The target is UPF0235 protein HXX25_12415, from Alphaproteobacteria.

Target sequence: MPALKPAGFSISVRLTPNARRDSLDGWETDADGQDVLRAHVRAVPEKGKANAALVKLLAKRMGIGKTRLTLTRGQTSRIKTIAIACEAGEAGALAAKLTEADT

Starting nanobody, numbered sequentially along the chain: QVQLQESGGGLVQAGGSLRLSCAASERTSSILFMGWFRQGPGKEREFAAAINTRDGSTYYADSVKGRFTISRDNDKNTVYLQMNSLKPDDTAVYYCAALPVLQDPDGRDENDYGYWGQGTQVTVSS

Every structure and every effect on binding described here is computed, and none is measured.

Problem: Is the nanobody swap N111→W predicted to bind better, worse or the same as the starting design?

Solution: Much worse. N111, in CDR3, rests against the target's A88 and G89 and shares a backbone hydrogen bond with its G92. With tryptophan, no reliable binding pose emerges, probably because the large ring cannot fit so close to the helix.

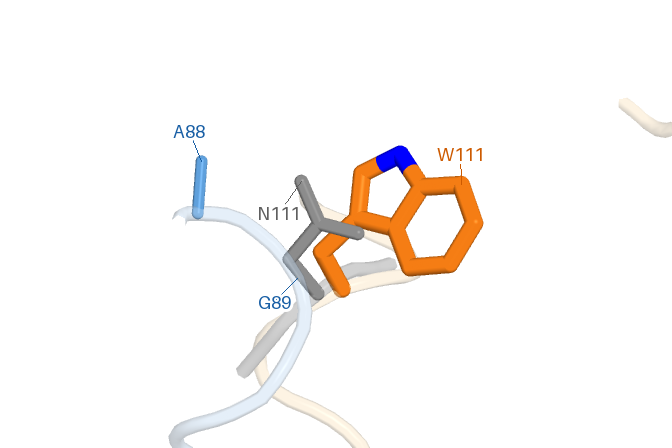
N111→W beside the target's A88 and G89, with the old side chain gray, the new one orange and target residues blue. Here and below, any dashes link polar atoms that lie close in one sampled model; only those that persist from model to model count as bonds in the text.

Problem: Would you keep P100→L or drop it?

Solution: Drop it; predicted binding suffers badly. This CDR3 proline lies against the target's helix at G92, A95 and A96, and leucine leaves the pose uncertain. Proline's compact ring likely both suits that shallow surface and stiffens the loop.

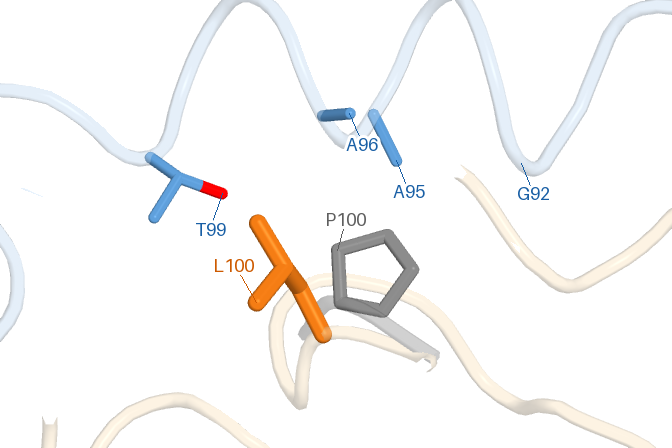
P100→L, laid onto the earlier pose, with the target's G92, A95, A96 and T99.

Problem: Is it correct to say that D112→S outperforms the best design so far?

Solution: Incorrect; it is predicted to underperform. D112, in CDR3, leans on the target's K5 and forms a salt bridge with it. Neutral serine only grazes the target's G92, and the nanobody's D104 also loses its backbone hydrogen bond to K5. The missing charge is a plausible cause.

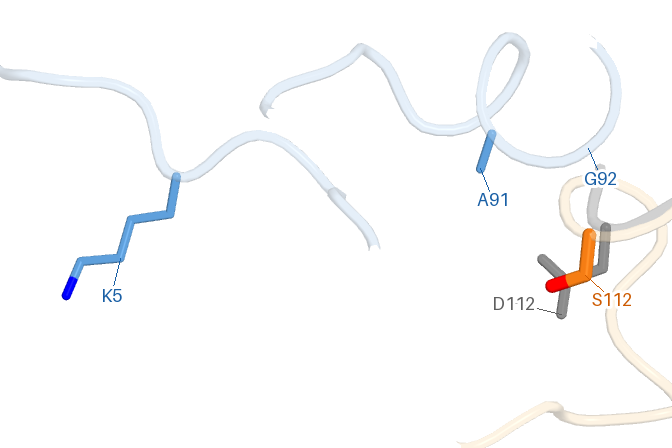
D112→S with the target's K5, A91 and G92.

Problem: Does V101→A make predicted binding better, worse or the same?

Solution: Much worse. V101, in CDR3, nestles against the target's W27 and D35. With alanine, the complex cannot be placed reliably, suggesting that valine's branched nonpolar bulk is needed to cover the tryptophan.

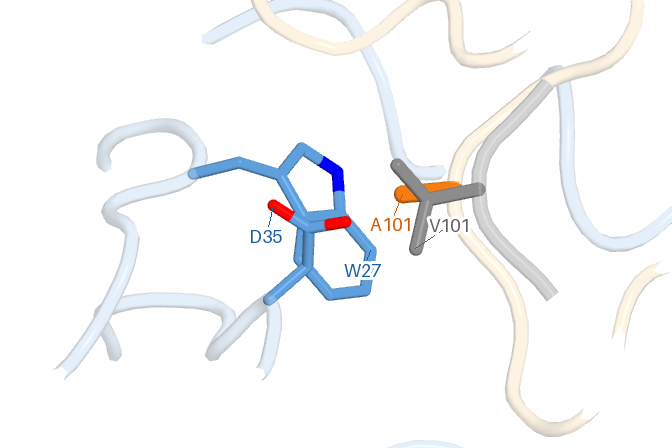
V101→A with the target's W27 and D35.

Problem: Would you keep or drop G114→K?

Solution: Drop it; modelled binding falls sharply. G114, in CDR3, skims the target's G92, A93 and A96, and the lysine variant finds no dependable pose. Glycine probably lets the loop pass close to the helix, where a long side chain has no room.

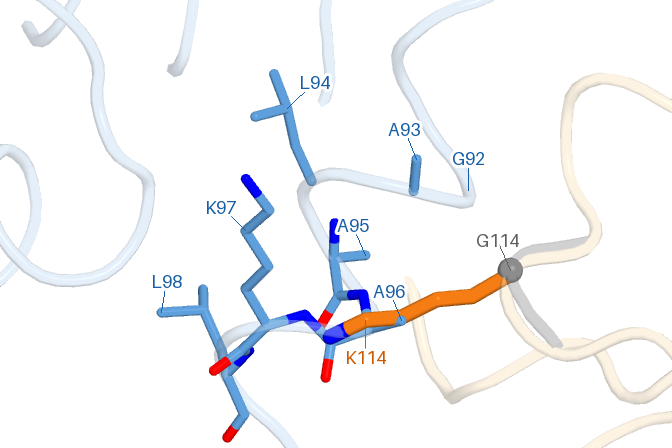
G114→K, laid onto the earlier pose, with the target's G92 through L98.

Problem: Does Y113→F outperform the best design so far?

Solution: No; it is predicted to underperform by a wide margin. Y113, in CDR3, only brushes the target's G92 and A93, yet removing its hydroxyl leaves the pose unresolved. Such faint contacts do not explain the loss; the hydroxyl may support the loop's shape.

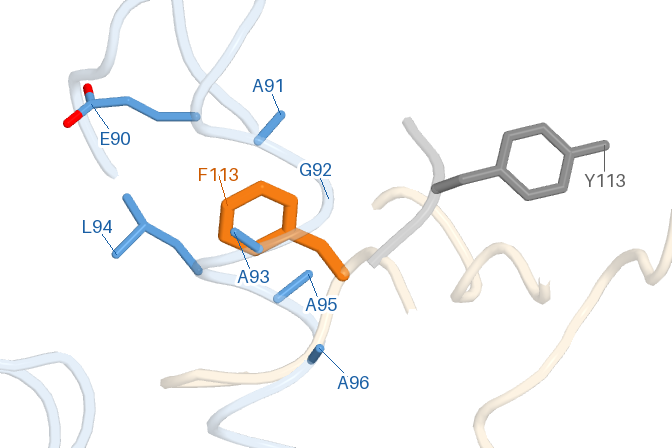
Y113→F, laid onto the earlier pose, with the target's E90 through A96.

Problem: Is Q103→Y expected to bind better, worse or the same?

Solution: Much worse. Q103, in CDR3, sits against S10 on a target strand. Tyrosine yields no trustworthy pose, perhaps because its long, rigid side chain cannot settle along that strand.

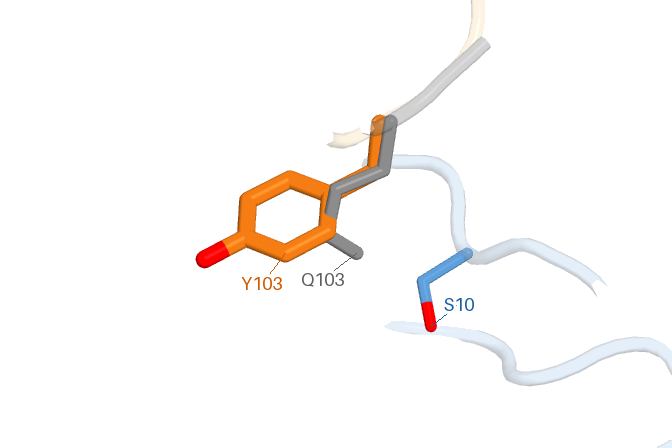
Q103→Y with the target's S10.

Problem: Should D112→L be kept or dropped?

Solution: Drop it; predicted binding suffers. Leucine cannot reproduce aspartate's salt bridge to the target's K5, and the pose becomes uncertain. Both a polar and a greasy replacement have now fallen short, which points toward the charge.

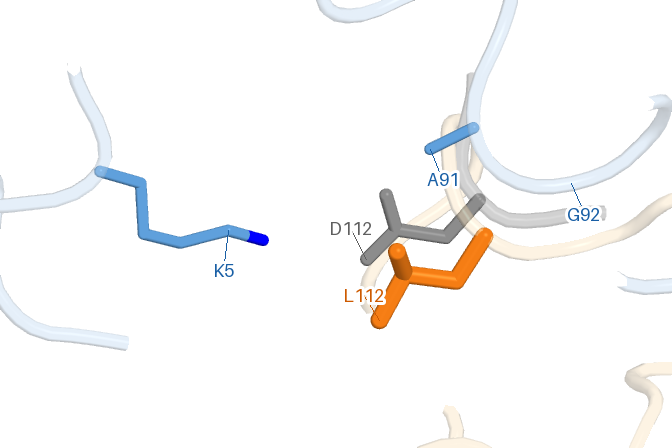
D112→L with the target's K5, A91 and G92.

Problem: Is it correct that N111→V outperforms the best design so far?

Solution: Incorrect; it is modelled as far weaker. Asparagine's fit against the target's A88, G89 and G92 gives way to an unsettled pose. Valine is much smaller than tryptophan, so bulk cannot be the whole story: the polar amide seems to matter.

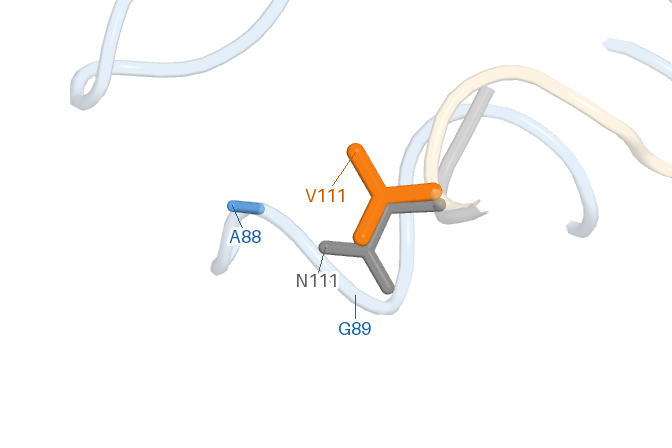
N111→V with the target's A88 and G89.

Problem: Is N52→S predicted to be better, worse or the same?

Solution: Better, so it carries forward into the best design so far. Neither residue at this CDR2 position makes steady contact with the target. Elsewhere, the nanobody's D104 loses its backbone hydrogen bond to the target's K5, and D112 no longer presses against that lysine. The contacts do not explain the gain, which may come from an indirect shift in the loops.

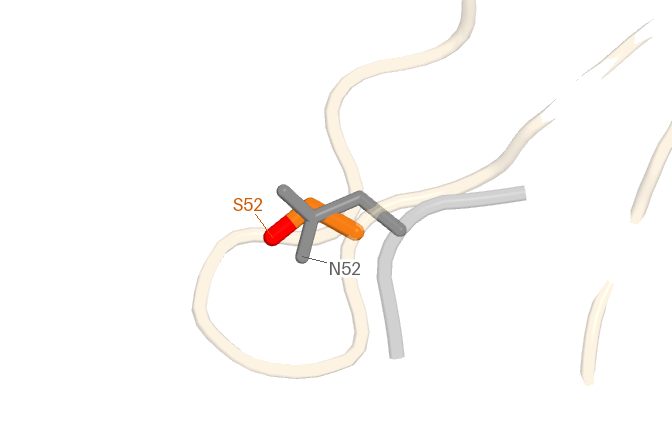
N52→S, with no target residue near enough to be drawn.

Problem: Would you keep N111→D or drop it?

Solution: Drop it; computed binding weakens. Aspartate retains the backbone hydrogen bond with the target's G92, stays against G89 and adds a hydrogen bond to the G89 backbone, but loses contact with A88. The shape barely changes, so the negative charge may be unwelcome here.

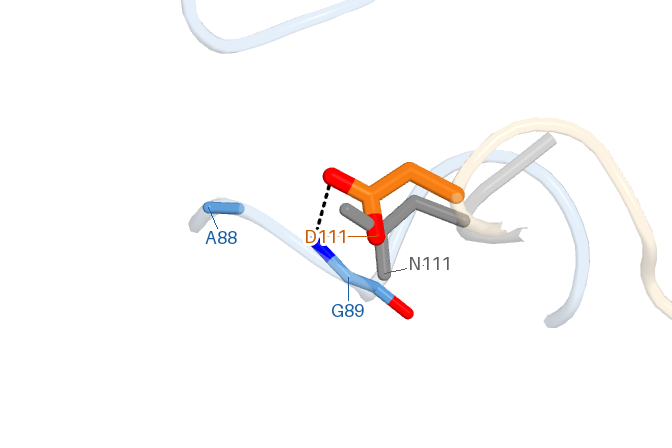
N111→D with the target's A88 and G89.

Problem: Does L32→Y outperform the best design so far?

Solution: No; it is expected to do far worse. L32, in CDR1, makes only glancing contact with the target's D35. Tyrosine gives no convincing pose, possibly because it crowds the neighbouring loops, though that light contact alone cannot account for the result.

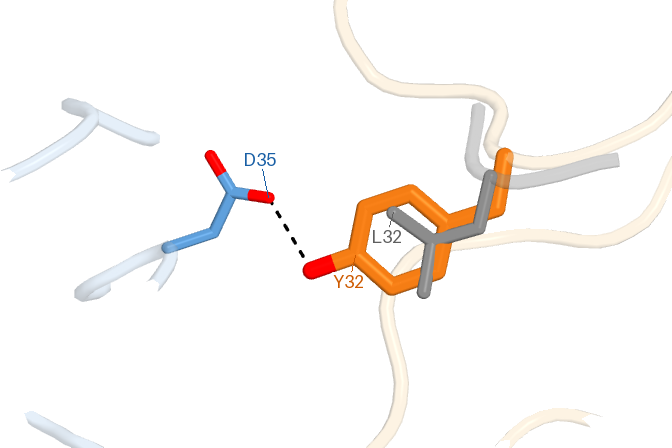
L32→Y with the target's D35.

Problem: Is predicted binding better, worse or the same with Q103→H?

Solution: Much better, and the swap joins N52→S in the best design so far. By this step, glutamine rests on the target's S10, shares a backbone hydrogen bond with it and hydrogen-bonds to S12. Histidine keeps all of this, while also reaching the target's I11 and bonding to the S12 backbone. Its compact ring, with nitrogens for hydrogen bonding, appears to suit the strand better than the larger tyrosine, although tyrosine was tried before N52→S.

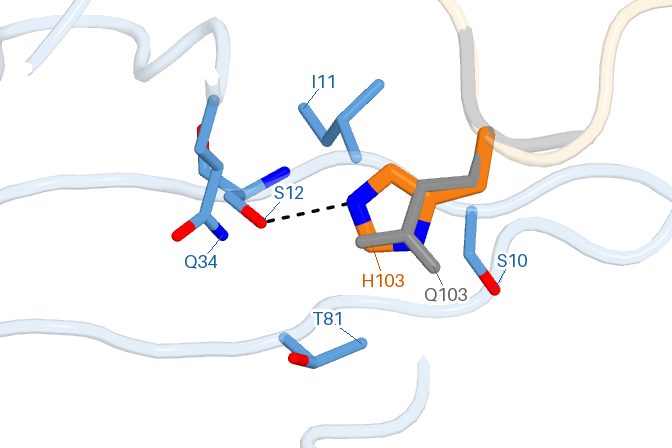
Q103→H with the target's S10, I11, S12, Q34 and T81.

Problem: Would you keep or drop D112→N?

Solution: Drop it; predicted binding suffers greatly. In this design, aspartate and asparagine alike only skim the target's A91 and G92. The differences lie elsewhere: the nanobody's S30 gains contact with the target's T99, and its L102 with A91, but H103 loses its hold on S10 and I11, including the backbone hydrogen bond. Every replacement at 112 removes the charge, which may help position CDR3 even without a steady salt bridge.

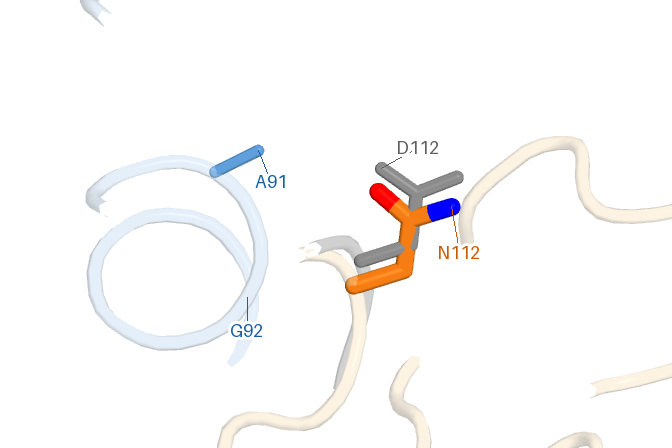
D112→N with the target's A91 and G92.

Problem: With H103 now in place, does N111→D outperform the best design so far?

Solution: No; it is predicted to underperform heavily. Aspartate again keeps the backbone bond with the target's G92 and gains a hydrogen bond to the G89 backbone while leaving A88. This time the nanobody's S30 also slips off the target's W27. An added hydrogen bond need not make a better design.

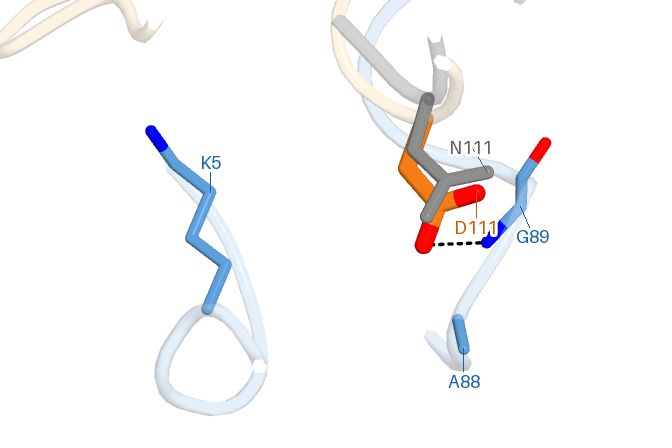
N111→D with the target's K5, A88 and G89.

Problem: Is D109→W modelled as better, worse or the same?

Solution: Much worse. D109, in CDR3, sits at the fringe of the interface, just reaching the target's K5, and tryptophan leaves the pose in doubt. Lost attraction to the lysine or a distorted loop could be responsible; the contacts do not say which.

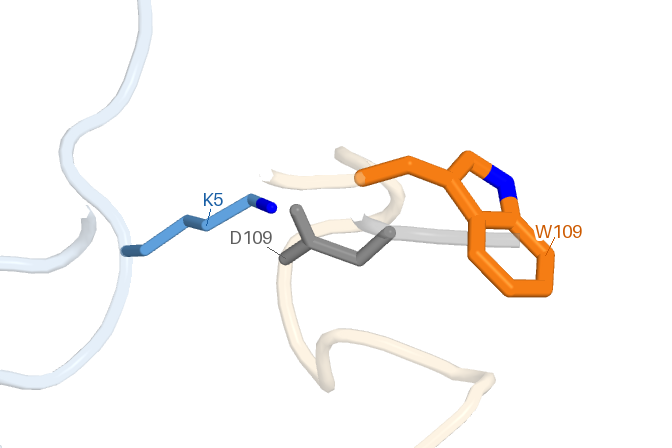
D109→W, laid onto the earlier pose, with the target's K5.

Problem: Should L102→M be kept or dropped?

Solution: Keep it; predicted binding improves. Leucine at this CDR3 position touches the target's F9 and A95. Methionine holds F9 and gives up A95, while the nanobody's S30 gains contact with the target's T99. The flexible, sulfur-containing chain may fit the aromatic ring more comfortably and let the nanobody settle slightly differently.

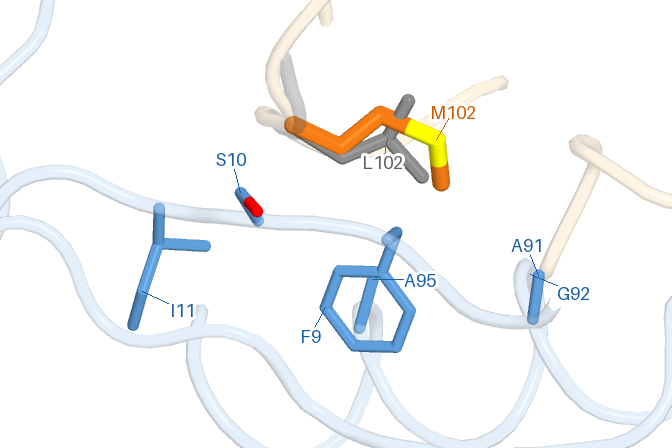
L102→M with the target's F9, S10, I11, A91, G92 and A95.

The best design overall is N52→S + Q103→H + L102→M. It is predicted to bind far better than the starting nanobody, with a confidently modelled interface.

Final sequence: QVQLQESGGGLVQAGGSLRLSCAASERTSSILFMGWFRQGPGKEREFAAAISTRDGSTYYADSVKGRFTISRDNDKNTVYLQMNSLKPDDTAVYYCAALPVMHDPDGRDENDYGYWGQGTQVTVSS

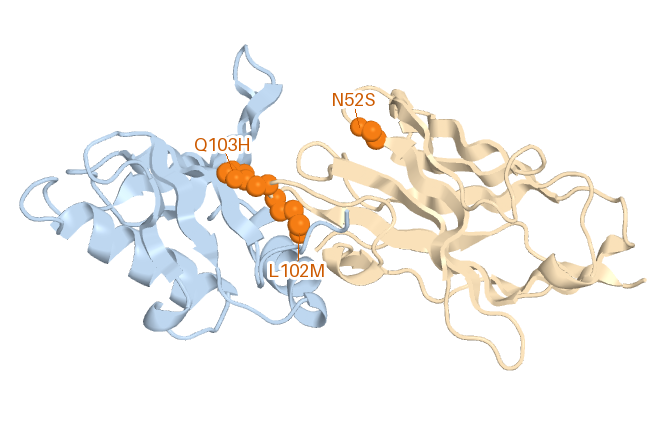
The whole final complex, with the target pale blue, the nanobody pale orange and the swapped side chains as orange spheres.

For this target, the predictions favor a binder whose CDR3 spans the strand at F9 to S12 and the helix at A88 to T99. Along the strand, they favor a flexible nonpolar methionine at nanobody position 102 against the target's F9, and a compact, hydrogen-bonding histidine at 103 against S10, I11 and S12. Valine at 101 covers the target's W27. Along the helix, they favor proline at 100, neutral asparagine at 111 and glycine at 114. Position 112 does best as aspartate, which forms a salt bridge with the target's K5 in the final model, and serine is preferred to asparagine at 52.

The nanobody's S30 against the target's W27 and T99, its R54 paired with D35, its Y115 bonded to A96 and T99, and its Q1 against E100 complete the modelled interface, though none was varied.

The predictions argue against bulkier side chains beside the helix, shrinking V101, neutralizing D112, making 111 acidic or nonpolar, and placing tyrosine at 103. They also counsel care with the nanobody's L32, D109 and Y113, where contact is faint but each swap tried was costly.